# Mutations in an antibody Fv modelled against an HMA domain

A cysteine in a loop just ahead of a helix marks this site on the target, an HMA domain-containing protein from Pseudomonadota. It belongs to the Cys-x-x-Cys motif with which such domains typically hold metal ions. All structures and binding effects described here were predicted by computation, and none was measured.

Target sequence: MKFHVPDMSCGHCTAAITKEIAVLDPAAKVSTDLDARTVEVTTSQTDGAVIEAIKSAGYEAAPI

Starting Fv: VH: QVQLVQSGAEVKKPGSSVKVSCKASGYTFTDHMYSWVRQAPGQGLEYLGIIEPDIGYTNYNEKFKGRVTITADKSTSTAYMELSSLRSEDTAVYYCARIDYTPGPRLEGFDVWGQGTMVTVSS VL: DVVMTQSPLSLPVTLGQPASISCRSSQSIVNSRGHTFLYWFQQRPGQSPRRLIYEVSNRASGVPDRFSGSGSGTDFTLKISRVEAEDVGVYYCMQGFFDPHTFGQGTKLEIK

Predicted complex (target, then binder):
């Protein structure tokens, strides 16, 4: 699953987002692209659960 | 009291590696992220990268492509920076700094700095 | 990389007089919510950097109120209303929006 995160601009953003996704699912695989401002997640959790984890880090996310 | 204490000065030969430690005290180590910044003699500041120590997530300045490694040891509340393939232009004071962050796309960090570690690279 | 350009690079000031340091970013450092990622640091001779100002205008804890920050877009200013002897050092602006975070060249403040 893949999300656009418009305010994810640097390493502290990606670190915070990745930490919250790891809280949700410690087995998740997270890939971030700062140029595209996208987060790709491999998880057994739902899209909605991942969006809420990203929101817990303080970022808005939209499925793409 | 909140502080970051770094390891002592190092003299290295070109081609070798250096590993600098940064021990945190006075607060919960894993509640913060840690960054490394260097300063060549008489020069400005240069950002190296960041670690989130709870999960071990790192992000590096691409200029140091493959030469810098940042790690953390939660059991000793210590962050580390290792720079390999040292060159004379790597001669600098290396600082660790704490990143104080709040949820969201804001950086309130660099609020606590270590005392710096002089690394001299000479043949 | 975002280039942060400071002026002046050398700033001799008489005690008790104001000082002003300019910082310009090569591109916008403002996010979609209007937060501006501009920071000021002070480095006294022989010391580590110290955070003065975060997000343009917010004084860090323990920073005297004679220090103030302002600006918008790409143009920012650090002001010291009345320079004191302990203000001697080098001042750096930094952008924290893009990787890598980048610093200005520094402005060396001296008492003349």
């Amino acid at each position: 699953m893949k999300f656009h995160v418009p305010d994810m601009s640097c390493g502290h953003c990606t670190a915070a987002i990745t930490k919250e996704i790891a809280v949700l699912d410690p087995a998740a695989k997270v890939s971030t692209d700062l140029d595209a401002r996208t987060v790709e997640v491999t998880t057994s959790q739902t899209d909605g659960a991942v969006i809420e984890a990203i929101k817990s880090a303080g970022y808005e996310a939209a499925p793409i | 009291q909140v502080q970051l204490v770094q390891s002592g000065a190092e003299v290295k030969k070109p081609g070798s590696s250096v590993k600098v430690s940064c021990k945190a005290s006075g607060y919960t180590f894993t509640d913060h992220m840690y960054s490394w910044v260097r300063q060549a003699p008489g020069q400005g500041l240069e950002y190296l990268g960041i670690i989130e120590p709870d999960i071990g997530y790192t992000n590096y300045n691409e200029k140091f492509k493959g030469r810098v490694t940042i790690t953390a040891d939660k059991s000793t509340s210590t962050a580390y920076m290792e720079l390999s393939s040292l060159r004379s232009e790597d001669t600098a004071v290396y600082y660790c700094a704490r990143i104080d962050y709040t949820p969201g796309p804001r950086l309130e960090g660099f609020d606590v700095w270590g005392q710096g570690t002089m690394v001299t690279v000479s043949s | 990389d975002v280039v942060m350009t400071q002026s002046p690079l050398s700033l001799p000031v008489t005690l008790g007089q104001p000082a002003s340091i300019s910082c310009r970013s090569s591109q916008s450092i403002v996010n979609s919510r209007g937060h501006t990622f501009l920071y000021w640091f002070q480095q006294r001779p022989g010391q580590s950097p110290r955070r003065l100002i975060y997000e343009v205008s917010n004084r860090a804890s323990g920073v005297p109120d004679r220090f103030s920050g302002s600006g918008s877009g790409t143009d920012f200013t650090l002001k010291i209303s009345r320079v004191e002897a302990e203000d001697v050092g080098v001042y750096y602006c930094m952008q924290g929006f893009f990787d890598p975070h980048t610093f200005g060249q520094g402005t060396k403040l001296e008492i003349k």

Antibody residues carry the label HC (heavy chain) or LC (light chain) and are numbered sequentially along each chain, not by an antibody scheme. In the starting model, the light chain met the target loop bearing Asp7, Ser9 and Cys10, while the heavy chain covered the adjoining helix from Gly11 to Lys19. Each step was compared with the reference, meaning the best design up to that point.

Step 1. When HC Tyr57Trp and HC Pro105Ser were introduced into the starting design, predicted binding was weakened. In CDR-H2, the tyrosine had hydrogen-bonded to target Thr14 and reached Thr18. Tryptophan, lacking the hydroxyl, stayed against the helix but did neither. In CDR-H3, serine gave up the proline's contacts with target Asp7 and Tyr59, and neighbouring HC Gly104 lost its backbone hydrogen bonds to the target. Either mutation could have been responsible, and neither was kept.

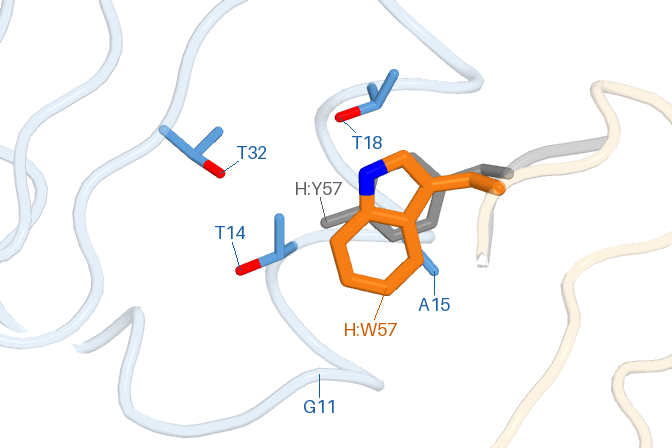
HC Tyr57Trp, with the old side chain in gray, the new one in orange, and target Gly11, Thr14, Ala15, Thr18 and Thr32 in blue. Each close-up shows one of several predicted models, with close polar atoms joined by dashes; the text goes by what most predictions agree on, which may be fewer bonds.

Step 2. As a variant of the reference, LC Ser32Thr was a stronger predicted binder. This CDR-L1 residue retained its backbone and side-chain hydrogen bonds to target Asp7 and now also rested against it, as did LC Asn31, although the salt bridge from LC Arg33 to that aspartate disappeared. Threonine adds a methyl group while preserving the hydroxyl, which probably made for a closer fit. The variant became the reference.

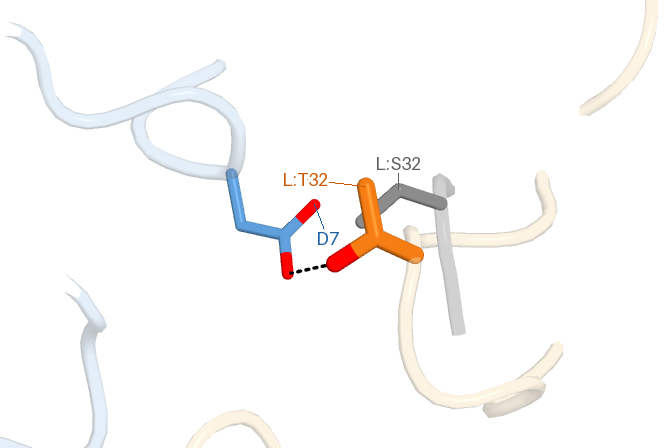
LC Ser32Thr beside target Asp7.

Step 3. HC Leu107Asp was about neutral for predicted binding. The CDR-H3 leucine had lain against target His12, whereas aspartate hydrogen-bonded to it, as did HC Tyr47. Meanwhile HC Met33 lost contact with target His12 and Ala16. New polar interactions seem to have roughly offset the lost nonpolar ones, and the reference kept its leucine.

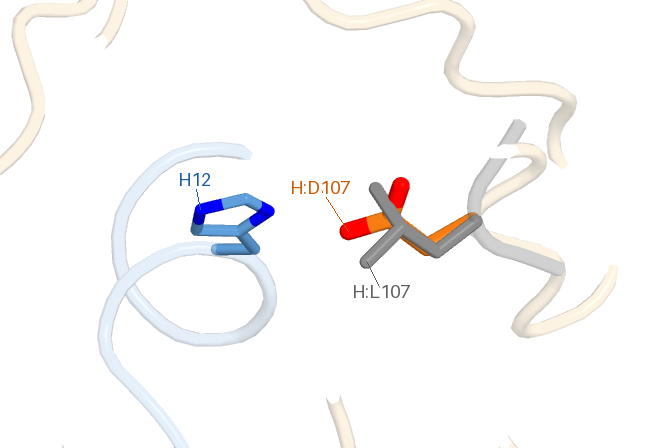
HC Leu107Asp beside target His12.

Step 4. When HC Glu52Asp was introduced, computed binding was greatly weakened. Both acids formed a salt bridge from CDR-H2 to target Lys19, but only glutamate, longer by a methylene, also lay along the lysine. The backbone hydrogen bond from HC Thr30 to that lysine went too, while HC Asp54 gained a salt bridge to it. Charge alone was apparently insufficient here without the reach, so glutamate stayed.

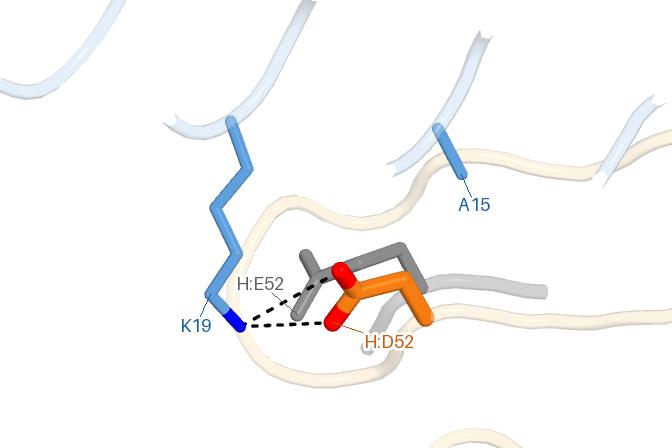
HC Glu52Asp with target Ala15 and Lys19.

Step 5. The variant carrying HC Thr30Asn and HC Ile55Leu was a weaker predicted binder and was set aside. In CDR-H1, position 30 lost its backbone hydrogen bond to target Lys19 and only grazed it. In CDR-H2, leucine preserved the isoleucine's contacts with target Thr18 and Lys19 and extended to Ala22. The cost may have come from the missing bond or from the altered branching, which the paired mutations left unresolved.

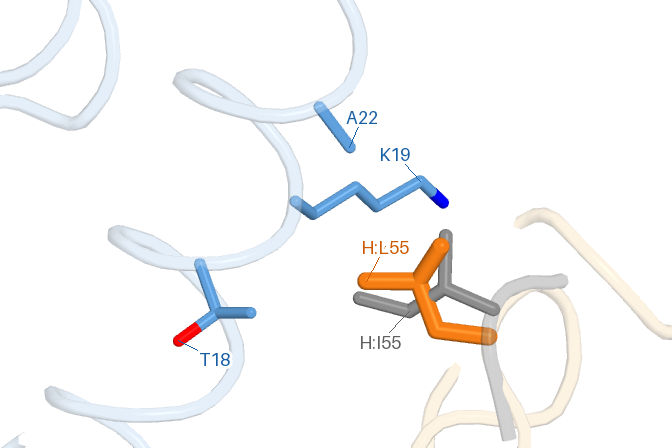
HC Ile55Leu with target Thr18, Lys19 and Ala22.

Step 6. HC Leu107Tyr together with LC Phe97Tyr was favorable for predicted binding. HC Tyr107 sat against target His12 as leucine had, now offering an aromatic ring to the imidazole. In CDR-L3, LC Tyr97 maintained the contact and backbone hydrogen bond with target Ser9 and added a hydrogen bond to target Arg37. Both were plausible sources of the gain, and both entered the reference.

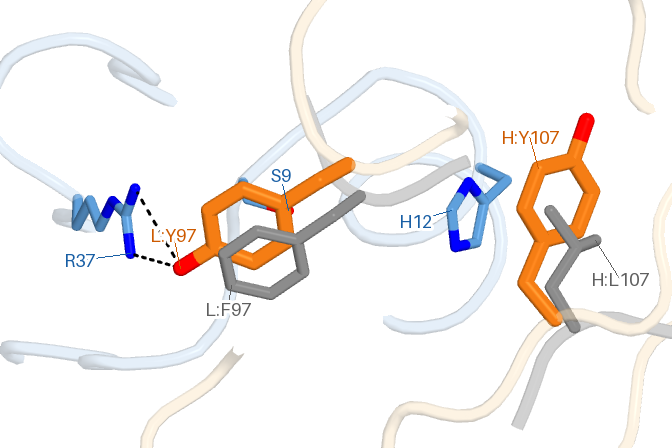
LC Phe97Tyr and HC Leu107Tyr with target Ser9, His12 and Arg37.

Step 7. When HC Glu52Ile and HC Tyr57Val were introduced, modelled binding fell sharply. Isoleucine touched target Ala15 but could not replace the glutamate's salt bridge to Lys19. Valine only brushed target Thr18, where tyrosine had spanned Thr14, Ala15 and Thr18 and hydrogen-bonded to Thr14. The pair probably stripped CDR-H2 of much of its hold on the helix, and it was discarded.

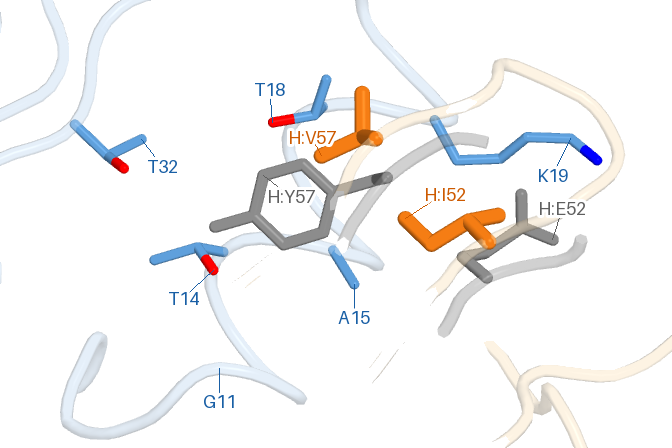
HC Tyr57Val and HC Glu52Ile with target residues including Thr14, Ala15, Thr18 and Lys19.

Step 8. With LC Asn31Pro and LC Tyr97Phe, the Fv was a far weaker predicted binder, and the reference stood. Phenylalanine forfeited the hydrogen bond to target Arg37. Proline still touched target Asp7, as asparagine had, but adjacent LC Thr32 no longer nestled against that residue. Proline restricts the backbone and may have distorted CDR-L1, although this step alone could not apportion the loss.

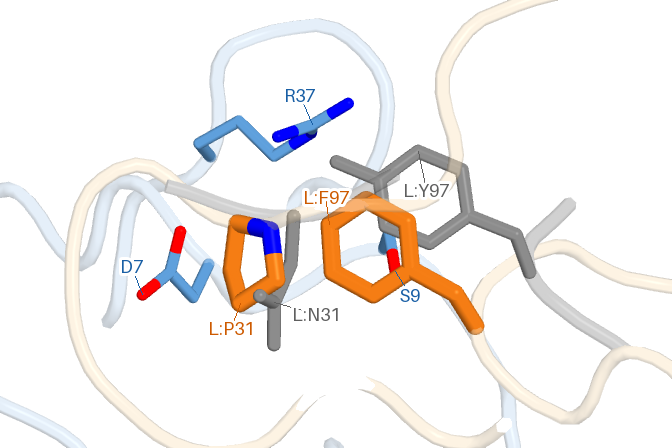
LC Tyr97Phe and LC Asn31Pro with target Asp7, Ser9 and Arg37.

Step 9. HC Asp100Pro was strongly favorable for predicted binding and was carried forward. Neither residue at this CDR-H3 position made a lasting contact with the target, so direct contacts did not explain the result. Further along the loop, HC Tyr101 came to lie against target Lys19 and hydrogen-bond to Glu20, and HC Pro103 also met target Glu20. Proline may have steadied a loop shape that suited the helix, and removing a negative charge may also have helped.

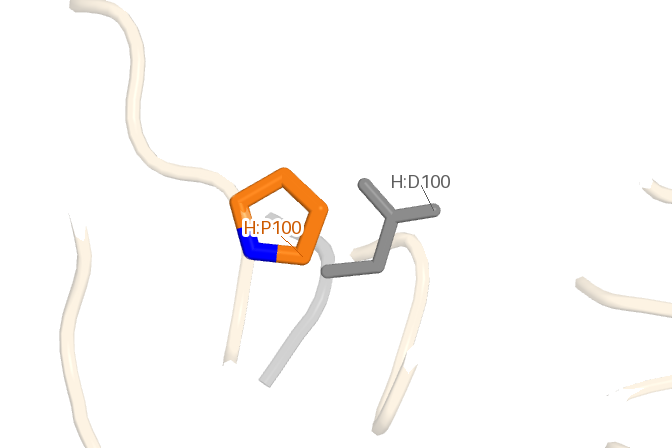
HC Asp100Pro, with no target residue near enough to be drawn.

Step 10. When LC Tyr97Phe was introduced alone, predicted binding was essentially unchanged. The hydrogen bond to target Arg37 vanished again, while the interactions with target Ser9 persisted and LC Asp99 gained a backbone bond to that serine. The hydroxyl thus looked dispensable. This pointed to HC Leu107Tyr for the gain in step 6 and LC Asn31Pro for the loss in step 8, though the reference had changed since then. Tyrosine was retained.

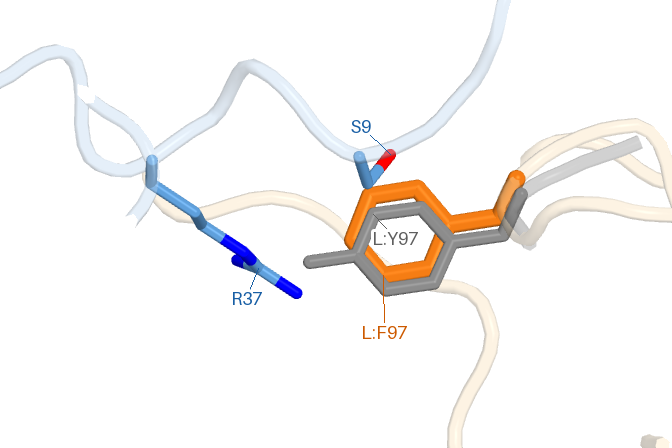
LC Tyr97Phe with target Ser9 and Arg37.

Step 11. As a variant of the reference, HC Asn59Ser was predicted to bind about equally well, and it was not adopted. The CDR-H2 asparagine had rested on target Gly11, which the shorter serine scarcely reached. That contact probably contributed little.

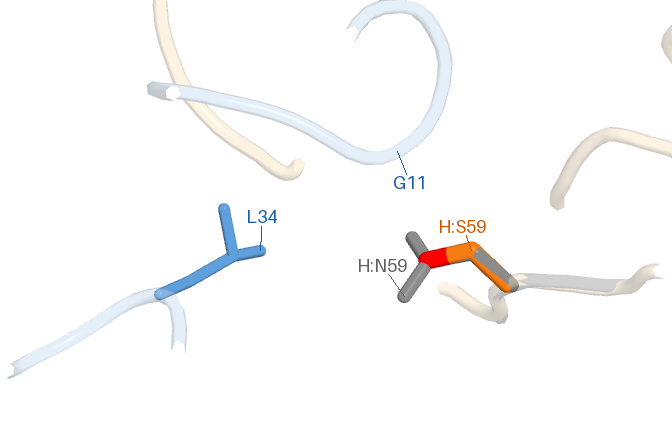
HC Asn59Ser with target Gly11 and Leu34.

Step 12. LC Asn31His was strongly unfavorable for computed binding. Histidine kept the contact with target Asp7, added one with Tyr59 and hydrogen-bonded to the backbone of target Gly58. Other light-chain contacts appeared as well, while HC Tyr101 came away from target Lys19. These changes did not readily explain so large a loss. Taken with the proline variant, the result suggested that CDR-L1 depended on the size or backbone preferences of asparagine, which stayed.

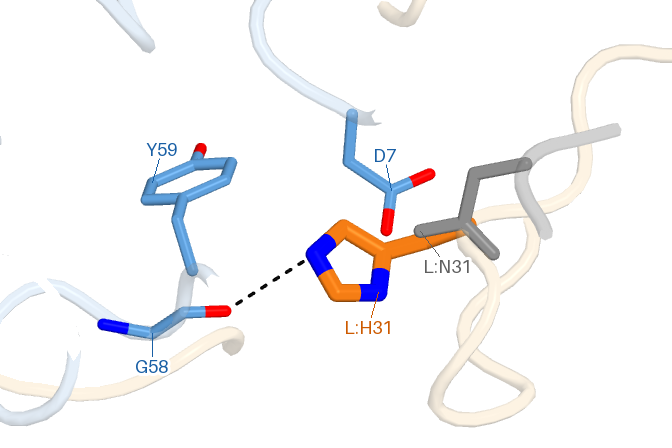
LC Asn31His with target Asp7, Gly58 and Tyr59.

Step 13. When LC Phe98Met was introduced, predicted binding hardly moved. Both side chains at this CDR-L3 position only skimmed target Ser9, Cys10 and Arg37, so exchanging one hydrophobic group for another presumably put little at stake. The reference was unchanged.

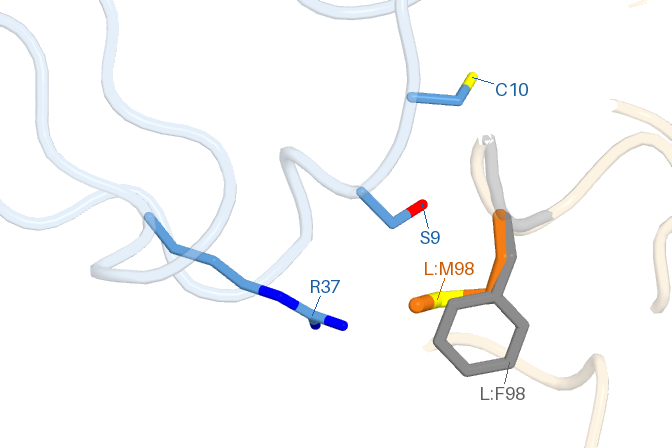
LC Phe98Met with target Ser9, Cys10 and Arg37.

Step 14. The variant with HC Ile50Gln and HC Asp54His was a weaker binder in the model and was dropped. At CDR-H2 position 50, glutamine still touched target His12 but lost the isoleucine's contact with Gly11. Histidine leaned on target Lys19 without the aspartate's salt bridge, and HC Pro103 parted from target Glu20. Placing a polar amide at a formerly nonpolar contact could have been costly, as could replacing the acid with a ring.

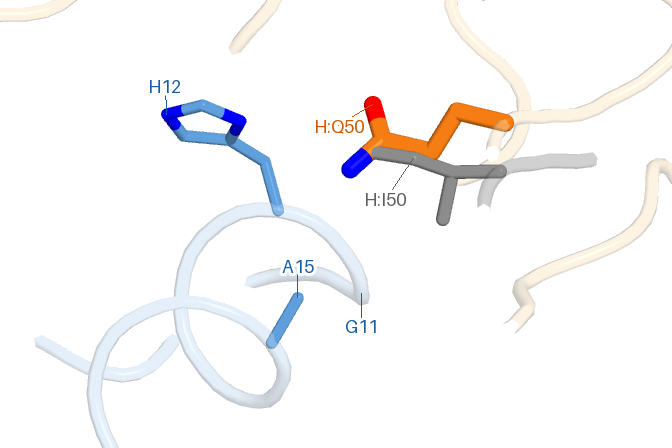
HC Ile50Gln with target Gly11, His12 and Ala15.

Step 15. HC Asp54Thr was roughly neutral for predicted binding and was not kept. Threonine surrendered the salt bridge to target Lys19 and made only glancing contact, so this charge pair seemed expendable. That made HC Ile50Gln the likelier cause in step 14, although histidine at HC position 54 might have carried a penalty that threonine did not.

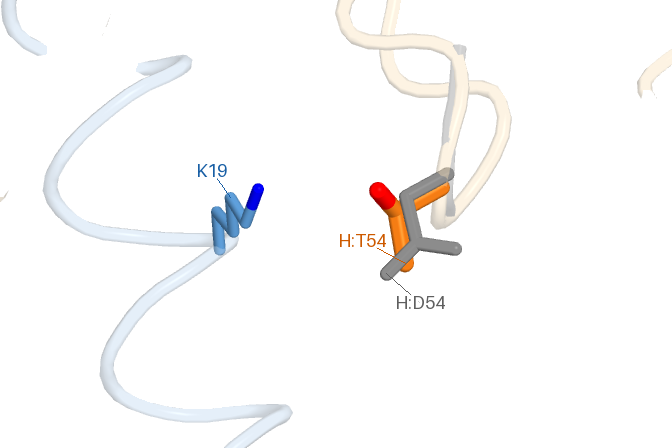
HC Asp54Thr beside target Lys19.

Step 16. When LC Thr32Tyr and LC Asp99Gln were introduced, predicted binding was weakened. Tyrosine lay against target Pro6 and Asp7 and preserved the backbone hydrogen bond to Asp7, but lost the one made by threonine's side chain. In CDR-L3, glutamine reproduced the aspartate's contacts with target Cys10 and Leu34 and its bond to the Gly11 backbone. The visible loss was at LC position 32, but removing the aspartate's charge could also have mattered. Neither mutation was retained.

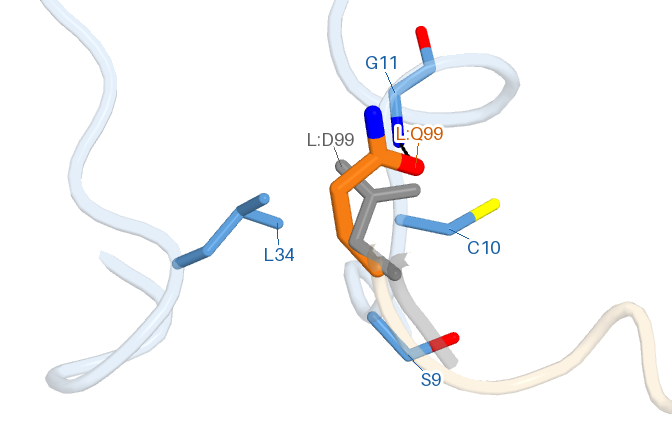
LC Asp99Gln with target Ser9, Cys10, Gly11 and Leu34.

Step 17. As a variant of the reference, HC Ile55Glu was a much weaker predicted binder. Isoleucine had covered target Thr18 and Lys19, whereas glutamate touched only Ala22 and formed no salt bridge with the lysine. HC Pro103 also lost target Glu20. Much of a lysine side chain is hydrocarbon, and this position apparently needed to offer it a nonpolar surface. Isoleucine remained.

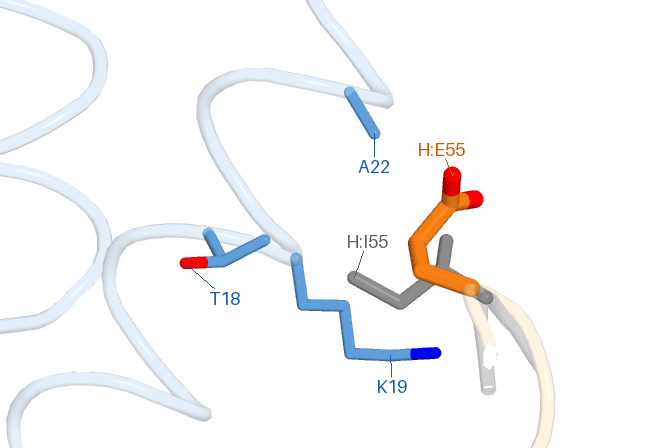
HC Ile55Glu with target Thr18, Lys19 and Ala22.

Step 18. LC Gly96Ser combined with LC Asp99Ile was highly unfavorable for modelled binding, and the reference stood. Serine, like glycine, made only marginal contact near target Cys10. Isoleucine still met that cysteine but lost target Leu34 and the hydrogen bond to the Gly11 backbone. LC His101, HC Pro103 and HC Gly104 lost interactions too. An unsatisfied target backbone group, crowding where the glycine had been, or both may have shifted the interface.

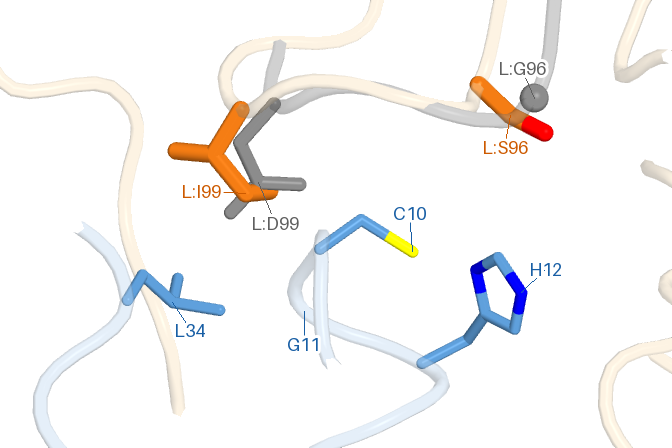
LC Asp99Ile and LC Gly96Ser with target Cys10, Gly11, His12 and Leu34.

The best design overall was the reference established in step 9, carrying LC Ser32Thr, LC Phe97Tyr, HC Asp100Pro and HC Leu107Tyr. It was predicted to bind far better than the starting Fv, and its interface was modelled with confidence.

Final Fv: VH: QVQLVQSGAEVKKPGSSVKVSCKASGYTFTDHMYSWVRQAPGQGLEYLGIIEPDIGYTNYNEKFKGRVTITADKSTSTAYMELSSLRSEDTAVYYCARIPYTPGPRYEGFDVWGQGTMVTVSS VL: DVVMTQSPLSLPVTLGQPASISCRSSQSIVNTRGHTFLYWFQQRPGQSPRRLIYEVSNRASGVPDRFSGSGSGTDFTLKISRVEAEDVGVYYCMQGYFDPHTFGQGTKLEIK

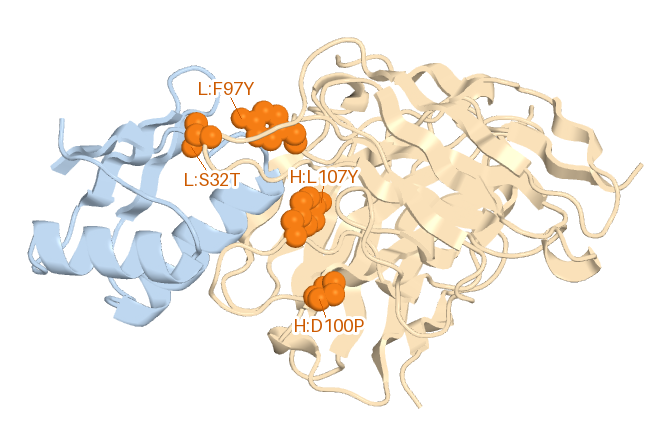
The final complex, with the target in pale blue, the Fv in pale orange and the side chains that differ from the start as orange spheres.

Along the target helix, the predictions favored a long acidic side chain, HC Glu52, at target Lys19, with nonpolar HC Ile55 covering that lysine and target Thr18. Shortening the first or charging the second was very costly. Evidence from paired mutations, and therefore less certain, supported HC Tyr57 at target Thr14, hydrophobic HC Ile50 at target Gly11 and aromatic HC Tyr107 at target His12. Proline was strongly preferred to aspartate at HC position 100, probably because it helped present CDR-H3 to target Lys19 and Glu20.

At the target's cysteine loop, the predictions favored LC Asn31 and a small hydroxyl-bearing residue, preferably threonine, at LC position 32, both facing target Asp7. They also supported keeping LC Gly96 and LC Asp99, the latter bonded to the target Gly11 backbone, though neither was varied alone. They argued against histidine and probably proline at LC position 31, and more tentatively against a bulky ring at LC position 32. HC positions 54 and 59 and LC positions 97 and 98 tolerated the single mutations tried, which made them the likeliest places to vary the antibody at little predicted cost.